# Side-chain swaps in a nanobody against a DUF3630 protein

The target is a DUF3630 domain-containing protein from Pseudoalteromonas phenolica, and the binder is a nanobody. All structures and binding outcomes here are computed, and none has been measured.

Target sequence: MTQITFNTEFKFLQIAPDFFPEADEFSFWGQIFLNHNTISILETSEGADRHQIRFCWQGQNFNLNFEHYSDSLWISSEGIEAELLLEPLQLFLLSTFS

Starting nanobody: QVKLEESGGGSVQAGGSLRLSCAASGHIFGNYIMGWFRQVPGKEREGVARILVGGGITWYADSVRDRFTISQDNAKNTVYLQMNSLKLEDTAIYYCTLSNLGGLYLSYTPDVWGQGTQVTVSS

Numbering runs sequentially along each chain, without an antibody scheme.

The starting design, our first parent, sits against a helical, largely hydrophobic patch. Binder Ile33 in CDR1 and Leu52 and Ile57 in CDR2 together cover target Phe28, Gln31, Ile32 and Asn35. Binder Arg50 forms a salt bridge with target Glu25, and binder Trp59 hydrogen-bonds to the backbone of target Asp24. In CDR3, Leu104, Leu106 and Ser107 reach target Thr2, Pro17, Phe19, Trp29, Phe33 and Phe97.

## 1. Ile57Val + Leu101Asn

Binder Ile57 lies against target Phe28, Gln31, Ile32 and Asn35, while Leu101 in CDR3 grazes target Ile32. The variant ranks lower. The pose shifts, valine keeps only Phe28 and Gln31, and asparagine finds no stable partner. Valine's shorter reach may matter, though either swap could be responsible.

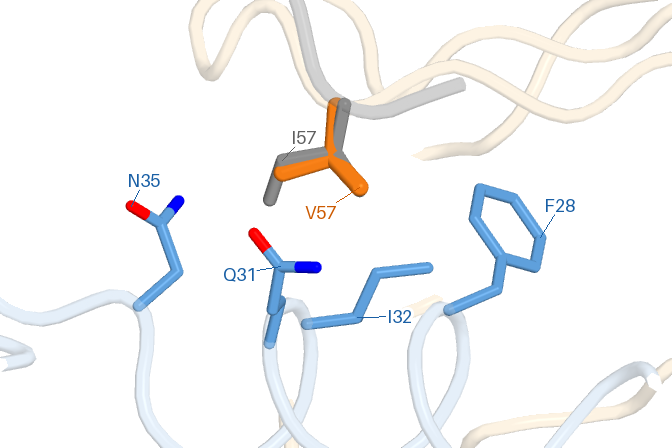
Ile57Val, with the old side chain gray, the new one orange, and target Phe28, Gln31, Ile32 and Asn35 blue. Throughout, dashed lines are the polar contacts of just the one model drawn; only those that persist from model to model count as bonds in the text.

## 2. Trp59His + Leu106Trp + Ser107Ile

Binder Trp59 meets target Asp24, Glu25 and Phe28, Leu106 touches target Pro17 and Trp29, and Ser107 touches target Phe19. The combination is predicted to be neutral, so the parent stays. Histidine preserves the hydrogen bond and packing. Trp106 spreads across more of the target, including Phe26, Phe33 and Leu73, while Ile107 leaves Phe19. Gains and losses may cancel.

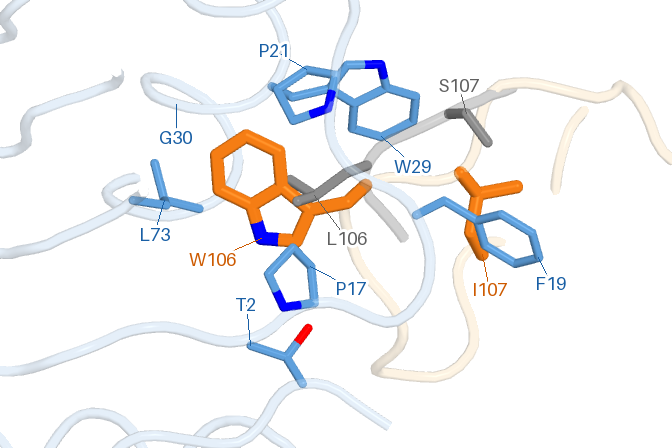
Leu106Trp + Ser107Ile among target residues including Pro17, Phe19, Trp29 and Leu73.

## 3. Leu52Phe + Gly103Ile + Leu106Val

Binder Leu52 rests on target Ile32, Gly103 in CDR3 brushes target Phe97, and Leu106 meets target Pro17 and Trp29. This set is predicted to be deleterious. Phe52 keeps Ile32, Ile103 settles on nothing, and Val106 moves to target Phe19. Binder Leu104 loses its backbone hydrogen bond to target Thr2, suggesting a less well seated CDR3.

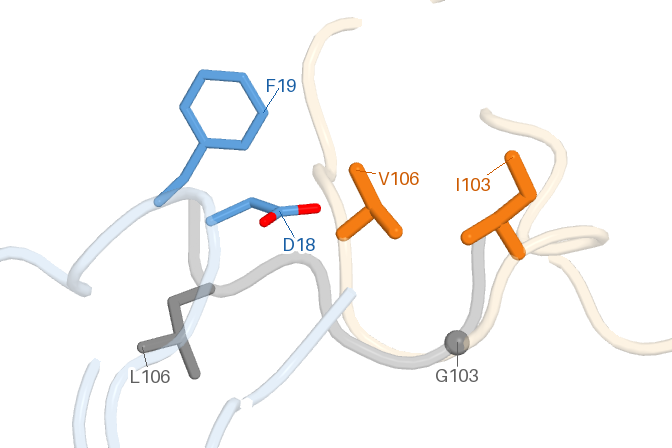
Leu106Val and Gly103Ile with target Asp18 and Phe19, the old binder overlaid on the new pose.

## 4. Ile57Glu + Leu106Met

Binder Ile57 covers the patch around target Phe28 and Ile32, and Leu106 contacts target Pro17 and Trp29. The variant ranks far lower. It yields no reliable pose, so its contacts cannot be read. A charge against hydrophobic surface is a plausible cost, but methionine may contribute.

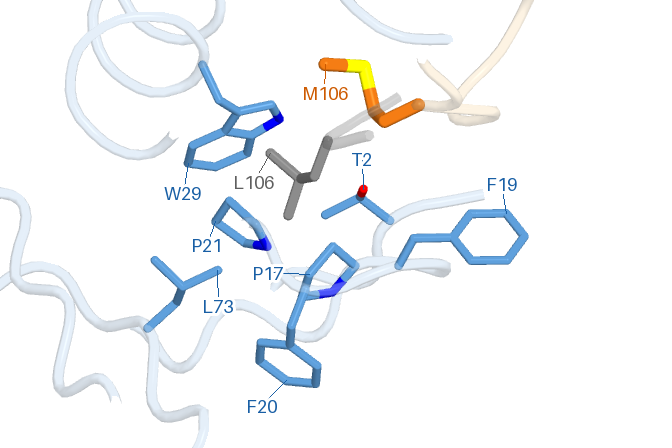
Leu106Met with target Pro17, Phe19, Trp29 and neighbours, the variant overlaid on the parent's pose.

## 5. Ile57Leu

Binder Ile57, on target Phe28, Gln31, Ile32 and Asn35, becomes its isomer. The swap is predicted to be strongly deleterious. The nanobody cannot be placed with confidence. Since size and hydrophobicity hardly change, the site probably favors isoleucine's shape, which branches closer to the backbone.

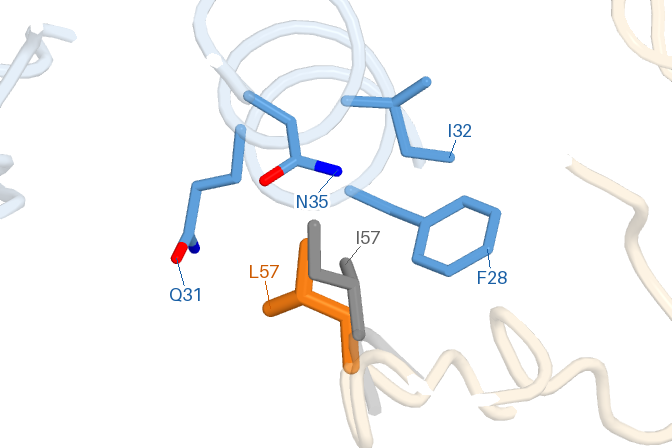
Ile57Leu beside target Phe28, Gln31, Ile32 and Asn35.

## 6. Leu104Gly + Tyr108Phe

Binder Leu104 touches target Thr2, Phe33 and Phe97 and hydrogen-bonds to Thr2 through its backbone. Tyr108, also in CDR3, has no lasting contact. The pair ranks higher and becomes the parent.

Phe108 now lies against target Glu25, Phe28 and Trp29, while Gly104 only skims Thr2 and Phe97. Binder Leu106 trades target Pro17 for Phe33, and binder Tyr105 reaches target Met1. Losing the hydroxyl may let the ring settle among the target's aromatics, and glycine may free the loop to rearrange, but these effects are not separated.

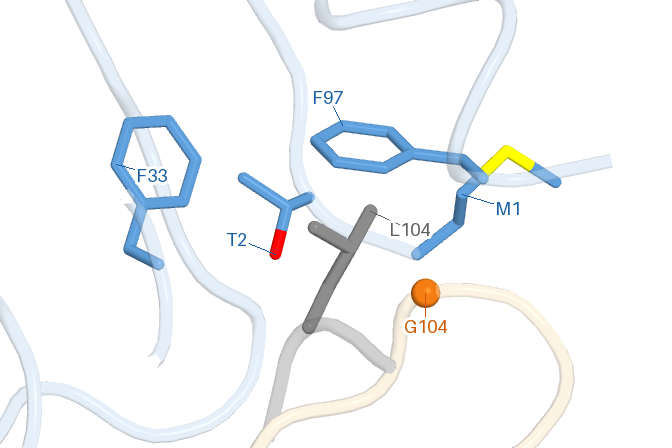
Leu104Gly beside target Met1, Thr2, Phe33 and Phe97.

## 7. Leu106Ile

Binder Leu106 now sits on target Trp29 and Phe33. Isoleucine is predicted to be beneficial and is carried forward. It keeps both contacts and adds target Ile32, while binder Tyr105 moves from target Met1 to Phe19. The altered branching seems to fit this helix face better.

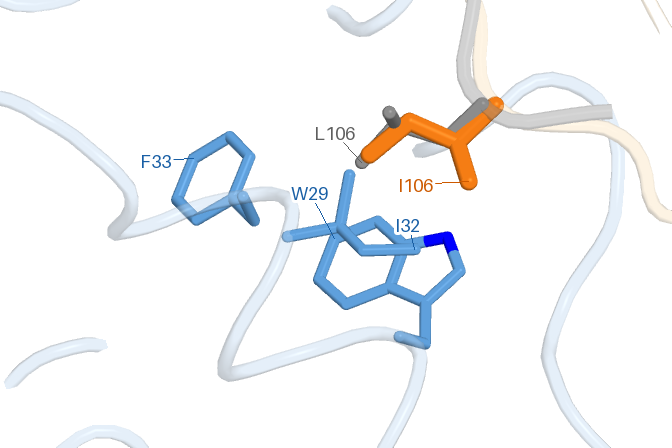
Leu106Ile with target Trp29, Ile32 and Phe33.

## 8. Arg50His

Arg50 in CDR2 pairs with target Glu25 and leans on target Phe28. With histidine, the design ranks lower. The Phe28 contact survives but the salt bridge goes, the likely cost of a shorter, mostly uncharged side chain.

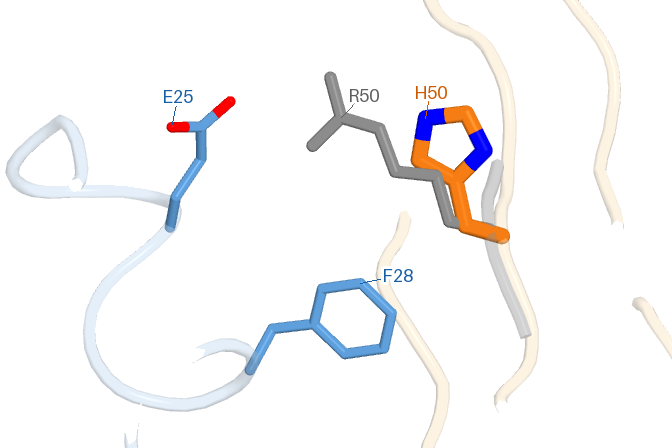
Arg50His with target Glu25 and Phe28.

## 9. Ile33Pro

Binder Ile33 contacts target Phe28 and Ile32. Proline here is predicted to be highly deleterious. No trustworthy pose emerges. Proline restricts the backbone and lacks an amide hydrogen, so it may distort this end of CDR1.

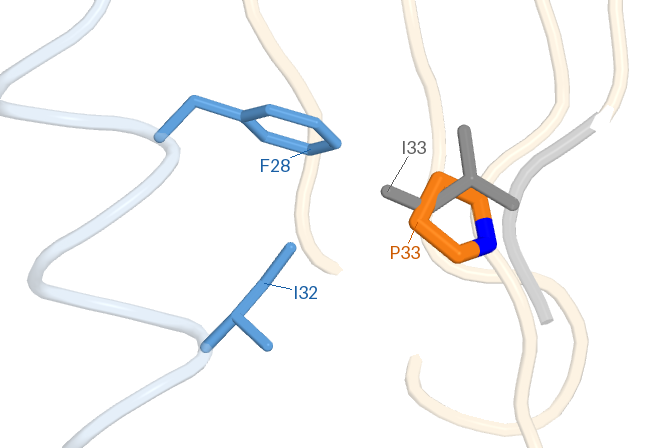
Ile33Pro with target Phe28 and Ile32.

## 10. Leu52Phe + Gly103Ile

Binder Leu52 touches target Ile32, and Gly103 grazes target Met1 and Phe97. The pair ranks lower than the parent. Phe52 adds target Asn35, and Ile103 packs against Phe97. These contacts do not explain the drop.

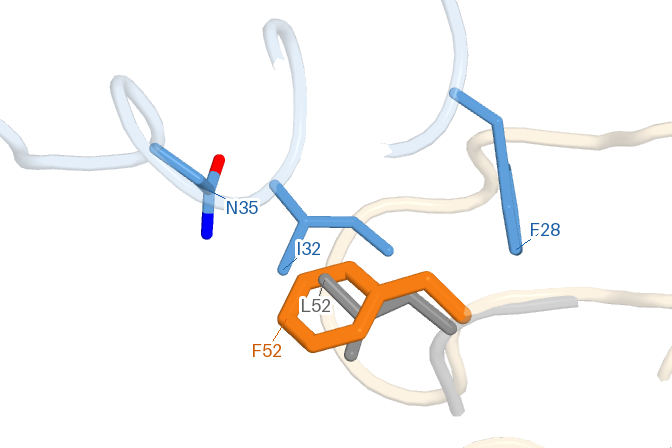
Leu52Phe beside target Phe28, Ile32 and Asn35.

## 11. Leu52Phe + Ile57Leu

Both CDR2 residues touch target Ile32, with Ile57 also on target Phe28, Gln31 and Asn35. Together the swaps are predicted to be deleterious. Phe52 spreads onto Phe28 and Asn35, but Leu57 loses Ile32 and Asn35, again suggesting that leucine fits this site poorly.

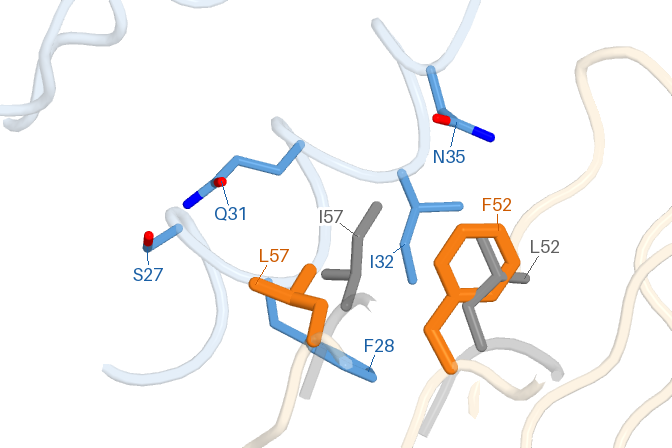
Leu52Phe + Ile57Leu with target Ser27, Phe28, Gln31, Ile32 and Asn35.

## 12. Ile51Phe + Ile106Val

Ile51 in CDR2 just reaches target Phe28, while binder Ile106 covers target Trp29, Ile32 and Phe33. The result ranks much lower. Phe51 stays marginal, Val106 leaves the helix for faint contact with target Met1 and Asp18, and binder Tyr105 loses target Phe19. Lost CDR3 packing is the likely cost, and either swap could drive it.

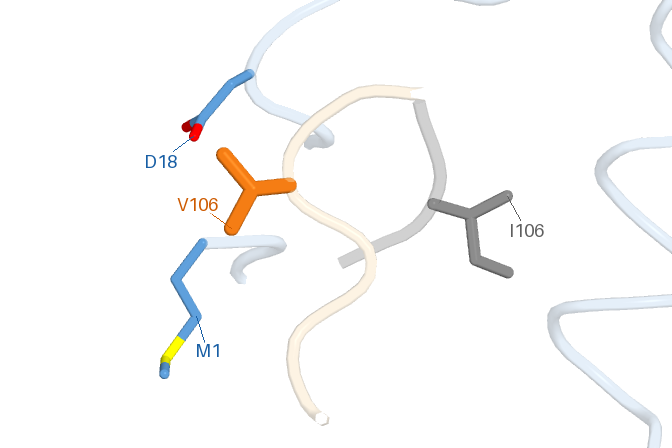
Ile106Val with target Met1 and Asp18, the old binder overlaid on the new pose.

## 13. Ile57Leu + Gly104Ser + Ile106Val

Binder Ile57 and Ile106 both pack around target Ile32, and in this parent the Gly104 backbone hydrogen-bonds to target Thr2. The trio is predicted to be strongly deleterious. Leu57 loses target Ile32 and Asn35, and Val106 loses target Phe33. Ser104 leaves Thr2 for target Met1 and Phe97, bonding to the latter's backbone. Several losses probably add up.

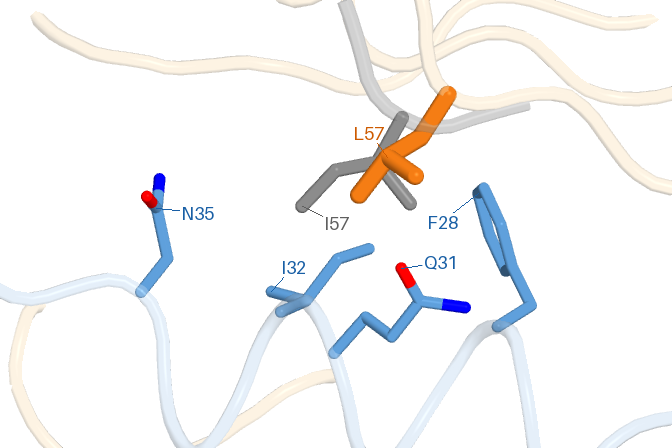
Ile57Leu with target Phe28, Gln31, Ile32 and Asn35.

## 14. Leu52Phe + Gly102Ser + Gly103Ile

Binder Leu52 rests on target Ile32, Gly102 has no regular partner, and Gly103 brushes target Met1 and Phe97. This variant ranks higher and takes over as parent.

Ile103 nestles among target Ile32, Phe33, His36 and Phe97, while Phe52 keeps Ile32. Only Gly102Ser separates this design from variant 10, so serine makes the difference in this background. It scarcely reaches Phe97 and may instead shape the loop so that Ile103 fits.

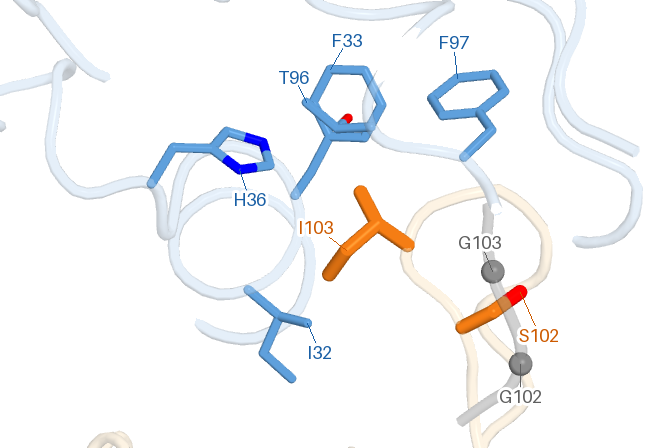
Gly102Ser and Gly103Ile with target Ile32, Phe33, His36, Thr96 and Phe97, the old binder overlaid on the new pose.

## 15. Gly30Ser + Leu101Ile

Gly30 in CDR1 makes no persistent contact, and binder Leu101 skims target Ile32. The swaps are predicted to be beneficial, and both join the parent. Contacts stay the same and leave the gain unexplained, although steadier loops are a possibility.

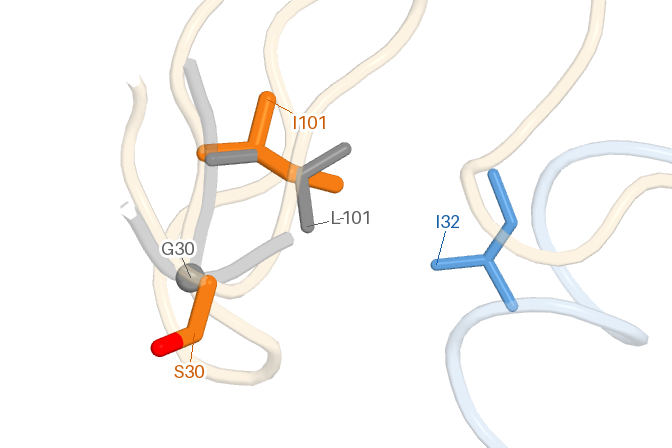
Gly30Ser + Leu101Ile with target Ile32.

## 16. Phe108Lys

Binder Phe108 lies against target Glu25, Phe28 and Trp29. The lysine variant ranks far lower. Lys108 turns to target Phe19 and forms a salt bridge with target Glu22, while binder Ile106 loses target Phe33 and binder Ser107 loses Phe19. The new charge pair apparently cannot replace the aromatic packing.

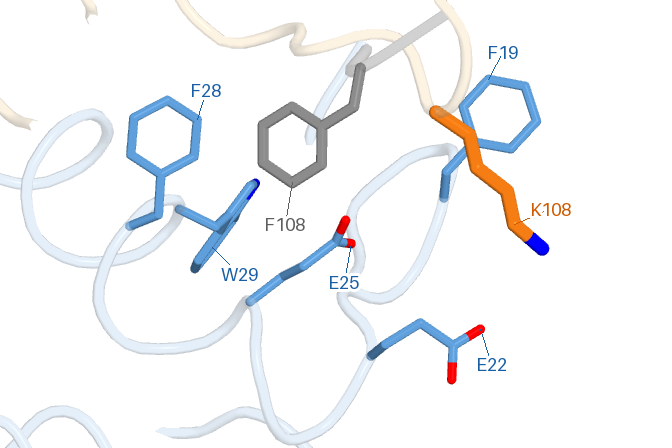
Phe108Lys with target Phe19, Glu22, Glu25, Phe28 and Trp29.

## 17. Phe52Leu + Ile106Thr + Phe108Tyr

Binder Phe52 touches target Ile32, while Ile106 and Phe108 cover the target helix from Glu25 to Phe33. The change is predicted to be severely deleterious. Leu52 and Tyr108 make only glancing contacts. Thr106 keeps target Trp29 but shifts to target Pro17 and a hydrogen bond with the Phe19 backbone. Added hydroxyls plausibly disfavor the hydrophobic face, though no swap is isolated.

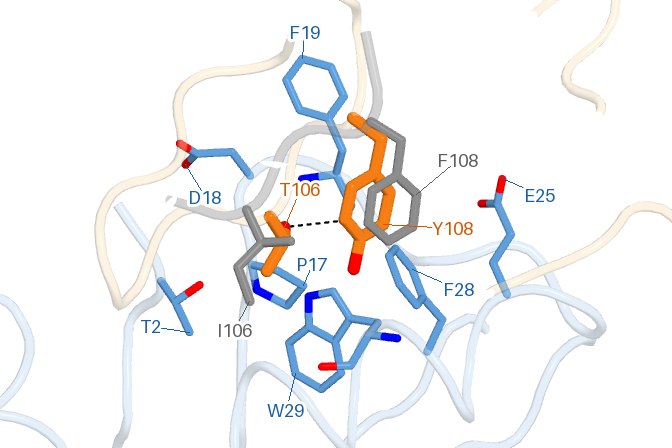
Ile106Thr and Phe108Tyr among target residues including Pro17, Phe19, Glu25, Phe28 and Trp29.

## 18. Ile106Val

Binder Ile106 spans target Trp29, Ile32 and Phe33. Valine ranks lower. It retains only Trp29, suggesting that isoleucine's extra carbon supplies the reach to cover the patch.

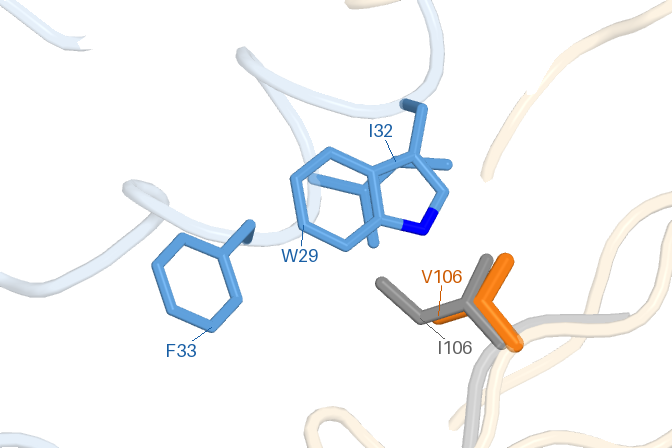
Ile106Val beside target Trp29, Ile32 and Phe33.

## 19. Ile51Tyr + Ser107Leu

Binder Ile51 grazes target Phe28, and Ser107 rests on target Phe19. The pair is predicted to be deleterious and is dropped. Both positions keep their contacts, while binder Phe52 gains target Asn35 and binder Ile33 loses target Ile32. The added bulk may nudge neighbours out of place.

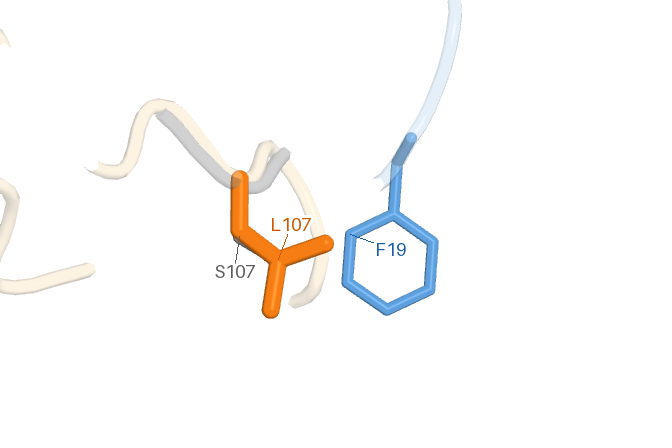
Ser107Leu beside target Phe19.

## The final design

The best design is variant 15, which ranks far higher than the start and has a confidently predicted interface. It carries Gly30Ser + Leu52Phe + Leu101Ile + Gly102Ser + Gly103Ile + Leu104Gly + Leu106Ile + Tyr108Phe.

Final nanobody: QVKLEESGGGSVQAGGSLRLSCAASGHIFSNYIMGWFRQVPGKEREGVARIFVGGGITWYADSVRDRFTISQDNAKNTVYLQMNSLKLEDTAIYYCTLSNISIGYISFTPDVWGQGTQVTVSS

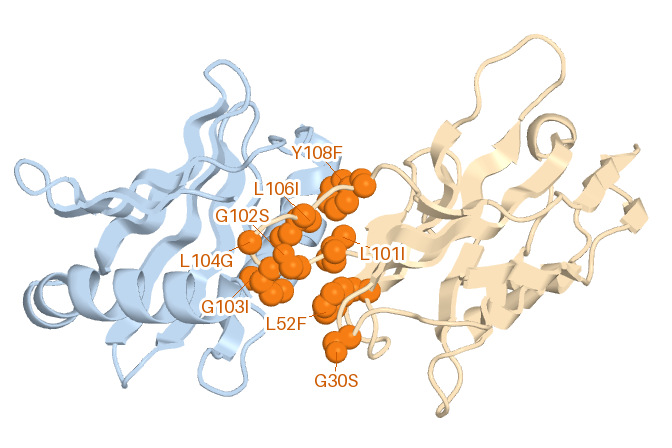
The final complex, with the target pale blue, the binder pale orange, and side chains that differ from the start as orange spheres.

## What this target wants

The predictions favor closely fitted hydrophobic side chains over target Phe28, Trp29, Ile32 and Phe33. On the binder, that means isoleucine at 33, 57 and 106, phenylalanine at 108, and isoleucine at 103 when serine occupies 102.

Around that core, the favored design pairs binder Arg50 with target Glu25 and keeps hydrogen bonds from binder Trp59 to target Asp24 and from the binder Gly104 backbone to target Thr2. Binder Tyr105 and Ser107 cover target Phe19.

Single swaps in the binder argue against proline at 33, histidine at 50, leucine at 57, valine at 106 and lysine at 108. Combined swaps suggest, less firmly, avoiding aromatics at 51, valine or glutamate at 57, and hydroxyls at 106 and 108. Extra contact alone does not ensure better predicted binding: branching, reach and the neighbouring loop residues all appear to matter.